Redesigning a minibinder for FlgN

The target is the FlgN protein from Eubacteriales.

Target sequence: MDNQNGTTDLLEEFAASIEQLAHTIEGIARLEEEKAETASLGYHDRMDGILKREQVYILKLRGLEQKRLRLAEAMGWKGLTFRQILSQSTPEQAGRLSPLFTGLDSQIKHLREVKDTAERMIQVRLREFNMILSNTTGGGCDENGVPVKGPSSFFHDRYV

Starting minibinder sequence: DEDEDEDEDDARFRRFLERALAEYRRAEAAYERERELDGDDDDDITLLFRFIARLQGGLKKLLAEFRAR

Computed backbone of the complex, before any changes:
């Protein structure tokens, strides 16, 4: 019979959801880095595995976000930003949530940086690939007239 | 002539990279548009979720098309 613990229990469930979101977003950032590297290297078979693992994180993130929104509504914070929640929080609530919101915001910023880096990694790899193709396919043969059989294509180099 | 198979593999890989970059840019453009349109009303978590889901969906389709060929 813990009706008096209801608000404190809701606050702790909300806080836990913020921590779990931060950890899930950190995991997604690591997968995004792995995904970009795998794509840039042409490891197509590994890409399926990465996308399947990412789907698990996406479902988890969706569930955690829905839980966060439901708990925020139960606390009277429906539709509020983190800053608005802190401005309407008691000092005890703000002391509990402020470092968690900061940690979550840090992970969100990190994921945004990772996605920007991932795009750049693919762009750089494409530029390098175009330069190698221009130099390699220009003559088509080595100096002895033998067809170029040097390092395999980008795909072959990436399967081991 | 057998070297043509390696040139086609390299060309397909270059096309894959071009298409993958386009998927990243398309997802980024949607993210930025949504951020500017509803930035104060939506948490960054929701926008990032949509970005990740869009990118994953686009890359899944690209990979399926790449393997069917």
């Amino acid at each position: 019979m813990d009706n008096q613990n209801g608000t404190t229990d809701l606050l702790e469930e909300f806080a836990a959801s913020i921590e779990q979101l931060a950890h899930t977003i950190e995991g997604i950032a690591r997968l995004e880095e792995e995904k970009a590297e795998t794509a840039s290297l042409g490891y197509h078979d590994r890409m399926d595995g990465i996308l399947k693992r990412e789907q698990v994180y996406i479902l988890k993130l969706r569930g955690l976000e829905q839980k966060r929104l439901r708990l925020a509504e139960a606390m009277g914070w429906k539709g509020l930003t983190f800053r608005q929640i802190l401005s309407q929080s008691t000092p005890e609530q703000a002391g509990r949530l402020s470092p968690l919101f900061t940690g979550l915001d840090s992970q969100i910023k990190h994921l945004r940086e990772v996605k920007d880096t991932a795009e750049r990694m693919i762009q750089v790899r494409l530029r390098e690939f175009n330069m190698i193709l221009s130099n390699t396919t220009g003559g088509g043969c080595d100096e002895n007239g033998v067809p170029v059989k040097g390092p395999s294509s980008f795909f072959h180099d990436r399967y081991v | 002539d057998e070297d043509e198979d390696e040139d086609e593999d390299d060309a397909r890989f270059r096309r894959f990279l071009e298409r993958a970059l386009a998927e990243y840019r398309r997802a980024e453009a949607a993210y930025e548009r949504e951020r500017e349109l509803d930035g104060d009303d939506d948490d960054d978590i929701t926008l990032l979720f949509r970005f990740i889901a869009r990118l994953q969906g686009g890359l899944k389709k690209l990979l399926a098309e790449f393997r069917a060929r």

Every structure and outcome described here came from computation, with no affinity measured in the lab.

The first step was L48F, and this variant was predicted to engage the target far less strongly than the starting design, which remained the reference. Leu48, in the binder's second helix, had rested against the target's Leu111 and Arg112. Phenylalanine kept Leu111 but traded Arg112 for Ile25 and Leu61. Those are good hydrophobic partners, yet the rigid ring may have been too bulky to fit without shifting the binder. Despite some gains elsewhere, binder Phe16 lost target Ala39 and His44, binder Ile45 lost target Glu65, and binder Asp44 came close to the like charge of target Asp105.

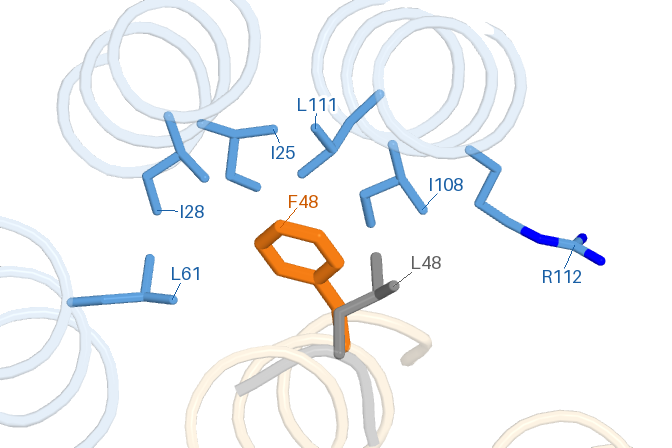
L48F with the old side chain in gray, the new one in orange and target residues, including Ile25, Leu61, Leu111 and Arg112, in blue. Dashes in these pictures mark polar contacts in a single prediction; some don't hold up in repeat predictions, and the text doesn't count them.

Next came D3I, whose predicted effect on binding was neutral. Position 3 lies in the loop at the binder's N-terminus, where neither aspartate nor isoleucine held a steady contact with the target. The replacement was not kept.

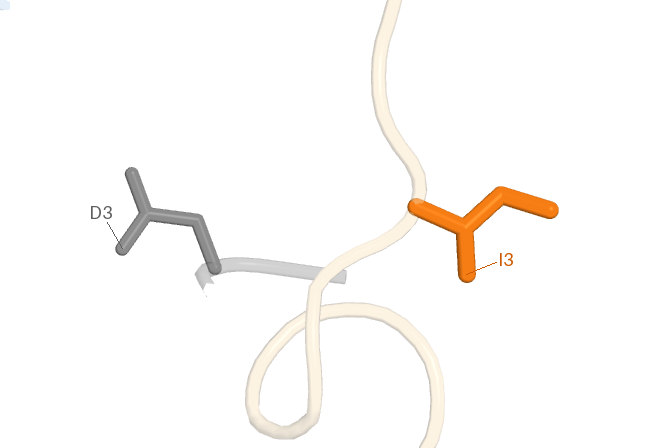
D3I, with the old binder laid onto the new pose and no target residue near enough to draw.

With D40E applied, binding was expected to stay about the same. This position is in the loop joining the binder's two helices. Glutamate carries the same charge a little farther out, but like aspartate it found no lasting partner, and the reference stood.

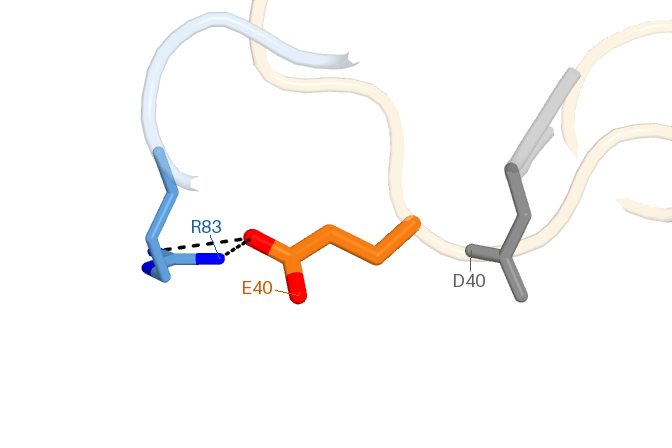
D40E near target Arg83, with the old binder laid onto the new pose.

For F16L, the computed outlook was also neutral. Phe16, in the first helix, had leaned on the target's Ala39 and His44, and the smaller leucine touched neither reliably. Meanwhile binder Asp42 settled against target Phe82 and hydrogen-bonded to its backbone. That gain may have offset the loss, or the ring may have contributed little. Phenylalanine stayed.

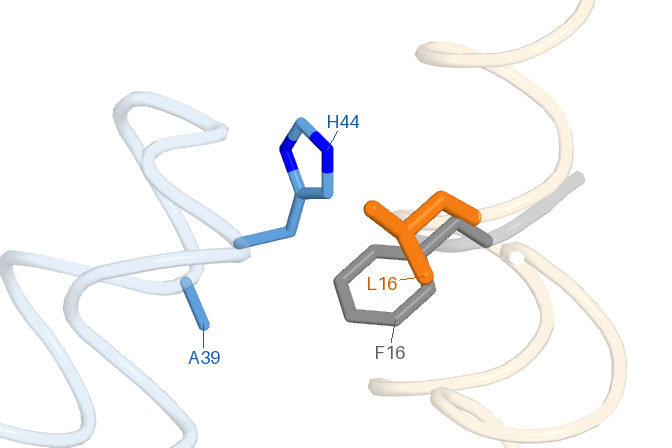
F16L beside target Ala39 and His44.

The E6Q variant was predicted to hold the target about as strongly as the reference. It removed a negative charge early in the first helix, where neither side chain had a steady target contact, and it was set aside.

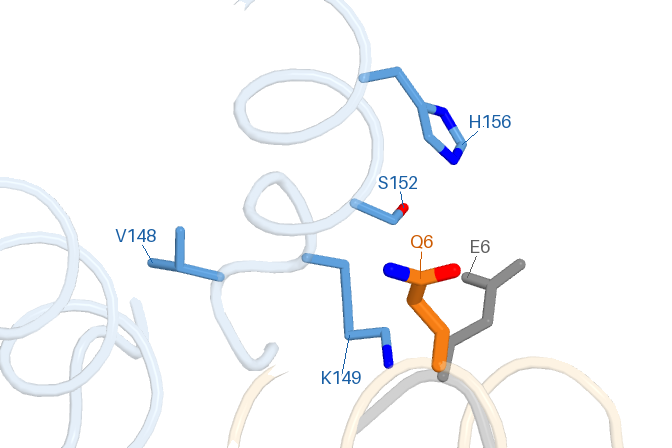
E6Q with target Val148, Lys149, Ser152 and His156.

D3V returned to the N-terminal loop, with a neutral effect on modelled binding. Valine, like isoleucine before it, found nothing firm to rest on. Binder Ile45 picked up a contact with target Phe82, to no evident benefit, and Asp3 was retained.

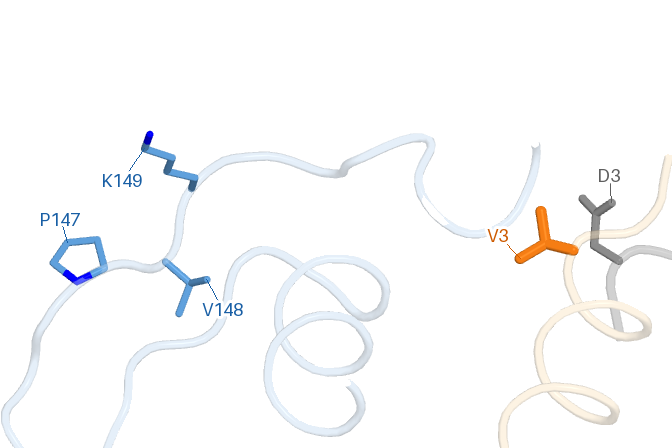
D3V with target Pro147, Val148 and Lys149.

With D41R in place, predicted binding was enhanced. Asp41, in the connecting loop, had made no steady contact. Arginine hydrogen-bonded to the backbone of target Gly79 and lay against Thr81, both in a loop of the target. Its neighbors joined in: binder Asp42 and Asp43 met target Phe82, with Asp42 also bonding to that residue's backbone. Arginine is long and can donate hydrogen bonds to a backbone carbonyl, which a charged aspartate cannot, so it plausibly helped fasten one loop to the other. D41R became the reference.

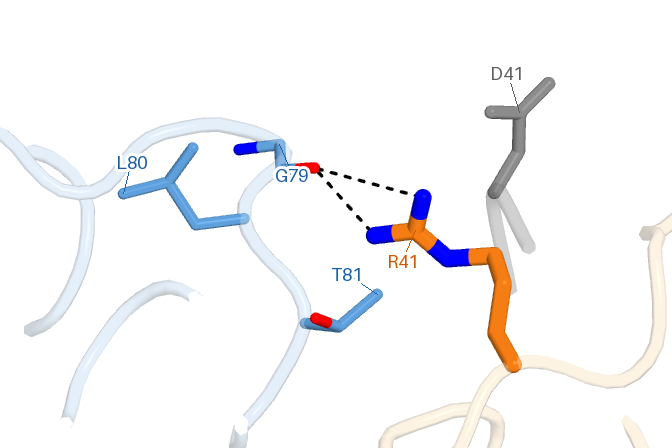
D41R with target Gly79, Leu80 and Thr81, the old binder laid onto the new pose.

The predicted outlook for D9E was neutral. Lengthening this acidic side chain in the first helix still left it without a steady hold on the target, and it was not carried forward.

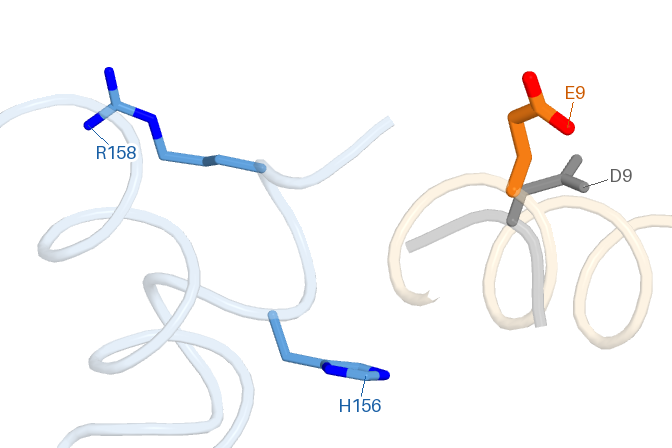
D9E with target His156 and Arg158.

The E6L variant was computed to engage the target about as well as the reference. In the model of that reference, Glu6 touched His156 near the target's C-terminus. Leucine lost the contact at no apparent cost, suggesting that it mattered little. Glutamate stayed.

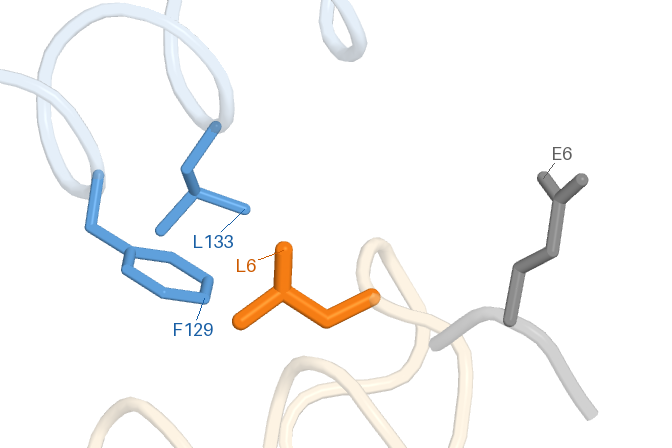
E6L with target Phe129 and Leu133, the old binder laid onto the new pose.

E6F likewise had a neutral effect on predicted binding. The aromatic ring gave up target His156 and gained no stable partner. Acidic, amide, aliphatic and aromatic side chains had now fared alike here, and the reference was unchanged.

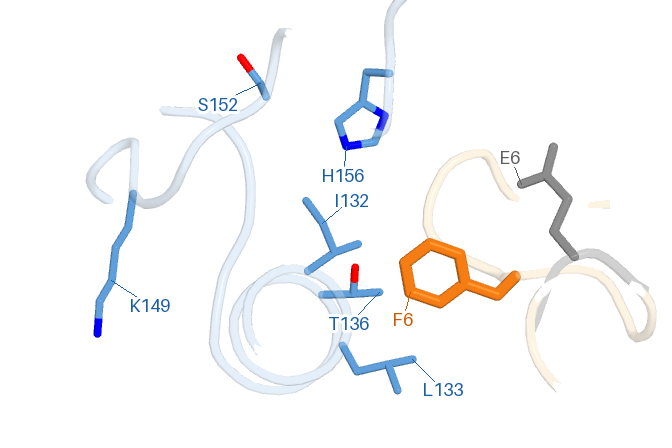
E6F among target Ile132, Leu133, Thr136, Lys149, Ser152 and His156.

With D10E, binding was expected to be maintained. Asp10, in the first helix, sat against target Phe129. The longer glutamate kept that contact and reached Phe155, while binder Leu17 also met Phe129. An acid is a modest partner for aromatic rings, which may be why the extra contact did not help. It was not adopted.

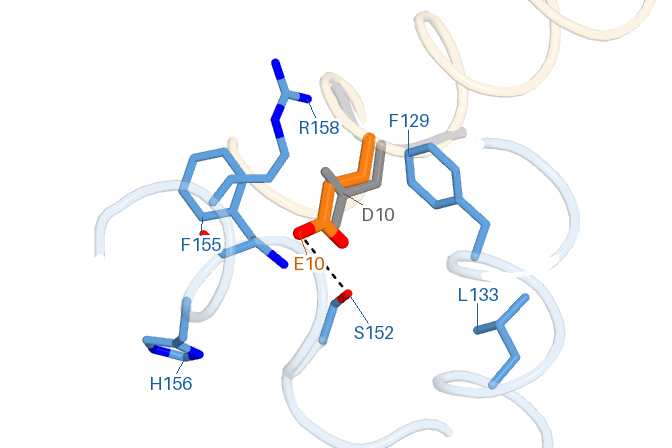
D10E with nearby target residues, including Phe129 and Phe155.

The outlook for F66W was computed to be neutral. Near the end of the second helix, both phenylalanine and tryptophan lay against target His44. The larger ring reached no new partner, and Phe66 remained.

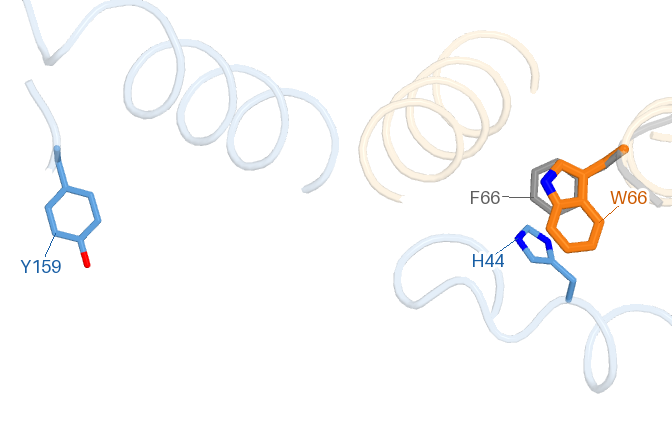
F66W with target His44 and Tyr159.

The R14V variant was predicted to bind about as strongly as the reference. Arg14, in the first helix, had stretched along target Phe129 and Leu133, whereas valine reached only Phe129. Neither the charge nor the length seemed essential, but valine offered no advantage and was dropped.

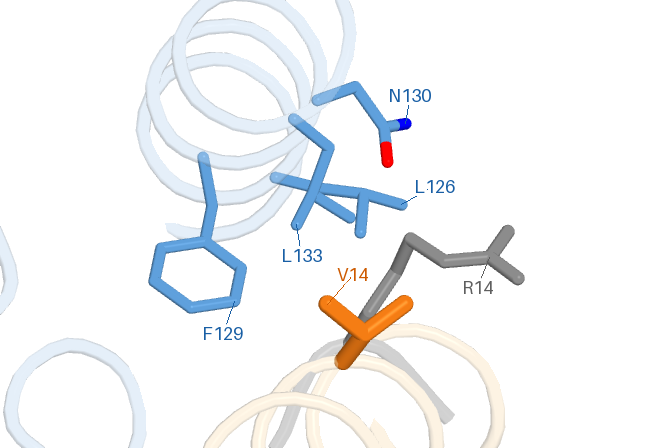
R14V with target Leu126, Phe129, Asn130 and Leu133.

E28D was neutral in its predicted effect. Glu28, farther along the first helix, formed a salt bridge with target Lys115. Aspartate preserved the bridge, though it sat close to the target's acidic Asp116 and Glu119. Any repulsion was apparently too small to matter, and Glu28 stayed.

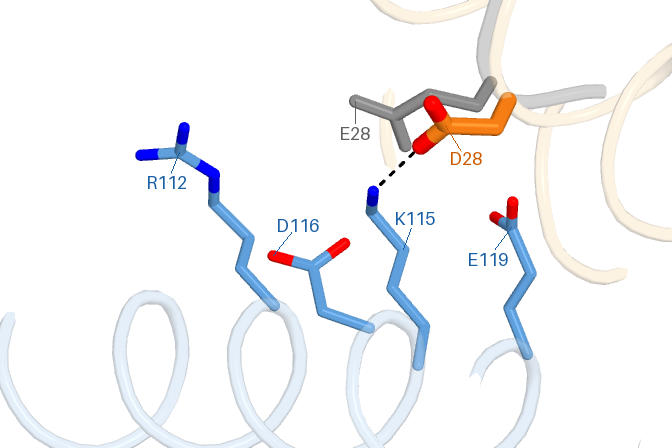
E28D with target Arg112, Lys115, Asp116 and Glu119.

With R41Q applied, modelled binding was reduced. Glutamine lost the arginine's hydrogen bond to target Gly79 and its contact with Thr81. Binder Asp42 also lost a hydrogen bond to the backbone of target Arg83, and binder Asp43 came away from Phe82. Since neither aspartate nor neutral glutamine took hold here, the benefit of Arg41 probably came from its reach and positive end group, beyond simply removing an acid. Arginine was retained.

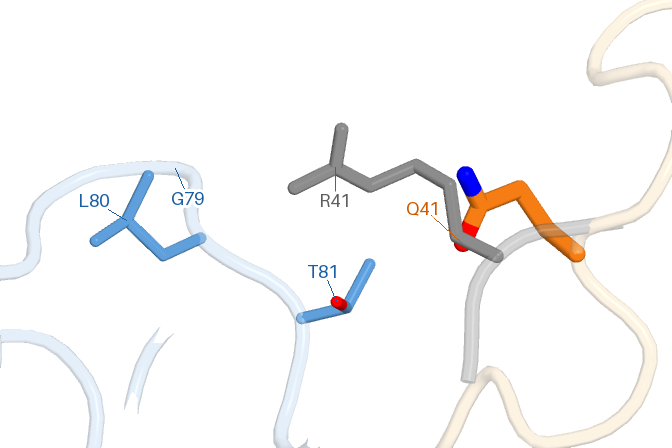
R41Q with target Gly79, Leu80 and Thr81.

For F51I, the predicted binding outlook was negative. Phe51, in the second helix, lay against target Lys115, and an aromatic face suits both the hydrocarbon stem and the charge of a lysine. The shorter, branched isoleucine made no steady contact. Binder Leu55 met Lys115 instead, but this apparently did not compensate, and binder Arg41 also lost touch with target Thr81. The reference kept Phe51.

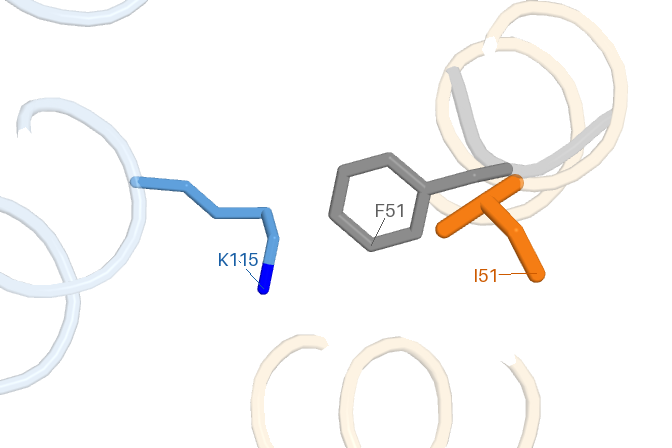
F51I beside target Lys115.

The K60A variant was predicted to engage the target more strongly than the reference. Lys60, in the second helix, had rested on target Leu51, which alanine only grazed, and binder Phe16 gained a contact with target Met47. These contacts do not readily explain the gain. Possibly a flexible, charged side chain was a poor neighbor for leucine, or alanine steadied the helix. The replacement was kept, making D41R+K60A the reference.

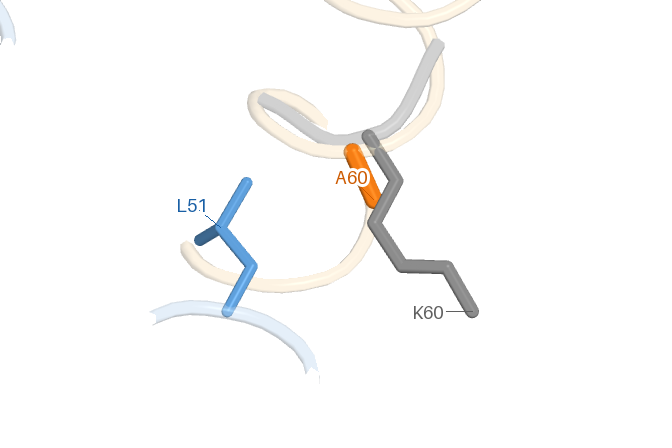
K60A beside target Leu51.

The effect of A20M on predicted binding was favorable. Ala20, in the middle of the first helix, had just brushed target Ile122. Methionine settled against Ile122 and extended to Lys35 and Ala39, so its flexible, nonpolar chain seems to have filled spare room between target helices. The gain came even though binder Phe13 lost target Leu41 and binder Phe16 lost Met47. A20M joined the reference.

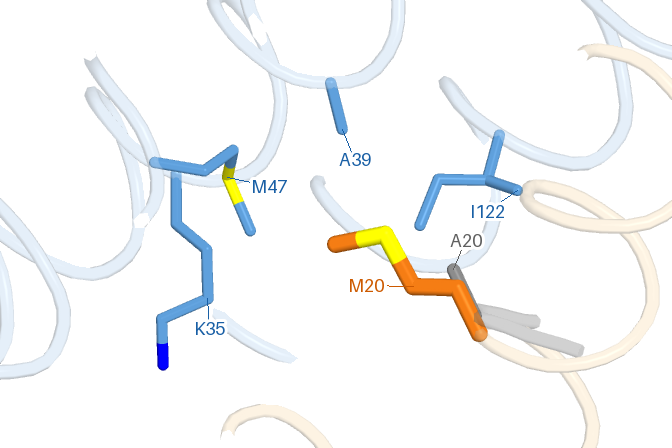
A20M with target Lys35, Ala39, Met47 and Ile122.

With F13Y applied, binding was expected to hold roughly steady. Phe13, in the first helix, had touched target Gly42, His44 and Phe129. Tyrosine kept Gly42 and Phe129, added Ala39 and Phe155, and hydrogen-bonded to the backbone of Ala39. However, both it and binder Phe16 lost His44, so gains and losses may have cancelled. The replacement was not kept.

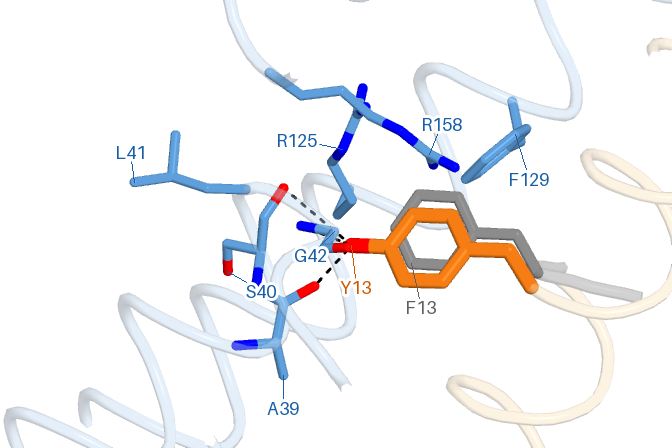
F13Y with surrounding target residues, including Ala39, Gly42 and Phe129.

The best design overall was D41R+K60A+A20M. It was predicted to bind far better than the starting design, and its interface was modelled with confidence.

Final minibinder sequence: DEDEDEDEDDARFRRFLERMLAEYRRAEAAYERERELDGDRDDDITLLFRFIARLQGGLAKLLAEFRAR

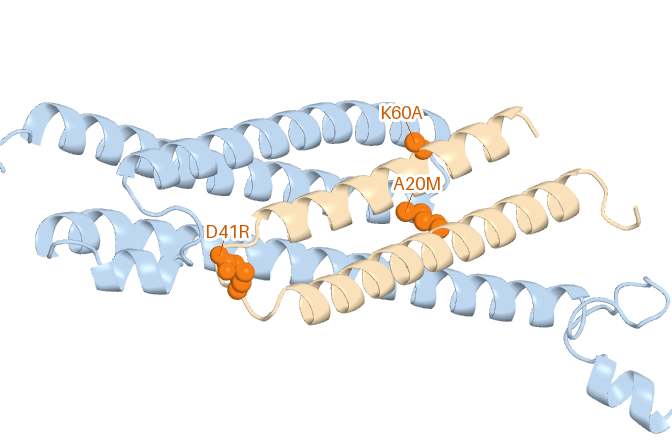
The whole final complex, with the target in pale blue, the binder in pale orange and the side chains that differ from the start as orange spheres.

The predictions favor a binder that lays well-fitted nonpolar side chains along FlgN's helices. In the final model, binder Ile45, Leu48, Phe49 and Ile52 covered a patch that included target Ile25, Ile28, Ile58, Leu61 and Leu111, while binder Leu59 and Leu63 met target Leu51. Of these, only position 48 was varied, and it strongly preferred leucine to phenylalanine. Position 20 favored methionine reaching target Lys35, Ala39 and Ile122, position 51 an aromatic ring against target Lys115, and position 60 alanine over lysine.

Among polar contacts, the predictions favor arginine at binder position 41, bonding to target Gly79 while Asp42 holds the backbone of target Phe82 and Arg83. Either acid served at position 28 opposite target Lys115. The final model also had salt bridges from binder Arg25, Glu32 and Arg67 to target Glu119, Arg112 and Asp48 respectively, though these were untested. The choices to avoid are a bulky ring at 48, isoleucine at 51, and aspartate or glutamine at 41. The replacements tried at binder positions 3, 6, 9, 10, 13, 14, 16, 40 and 66 made little difference to predicted binding, even when they added contacts.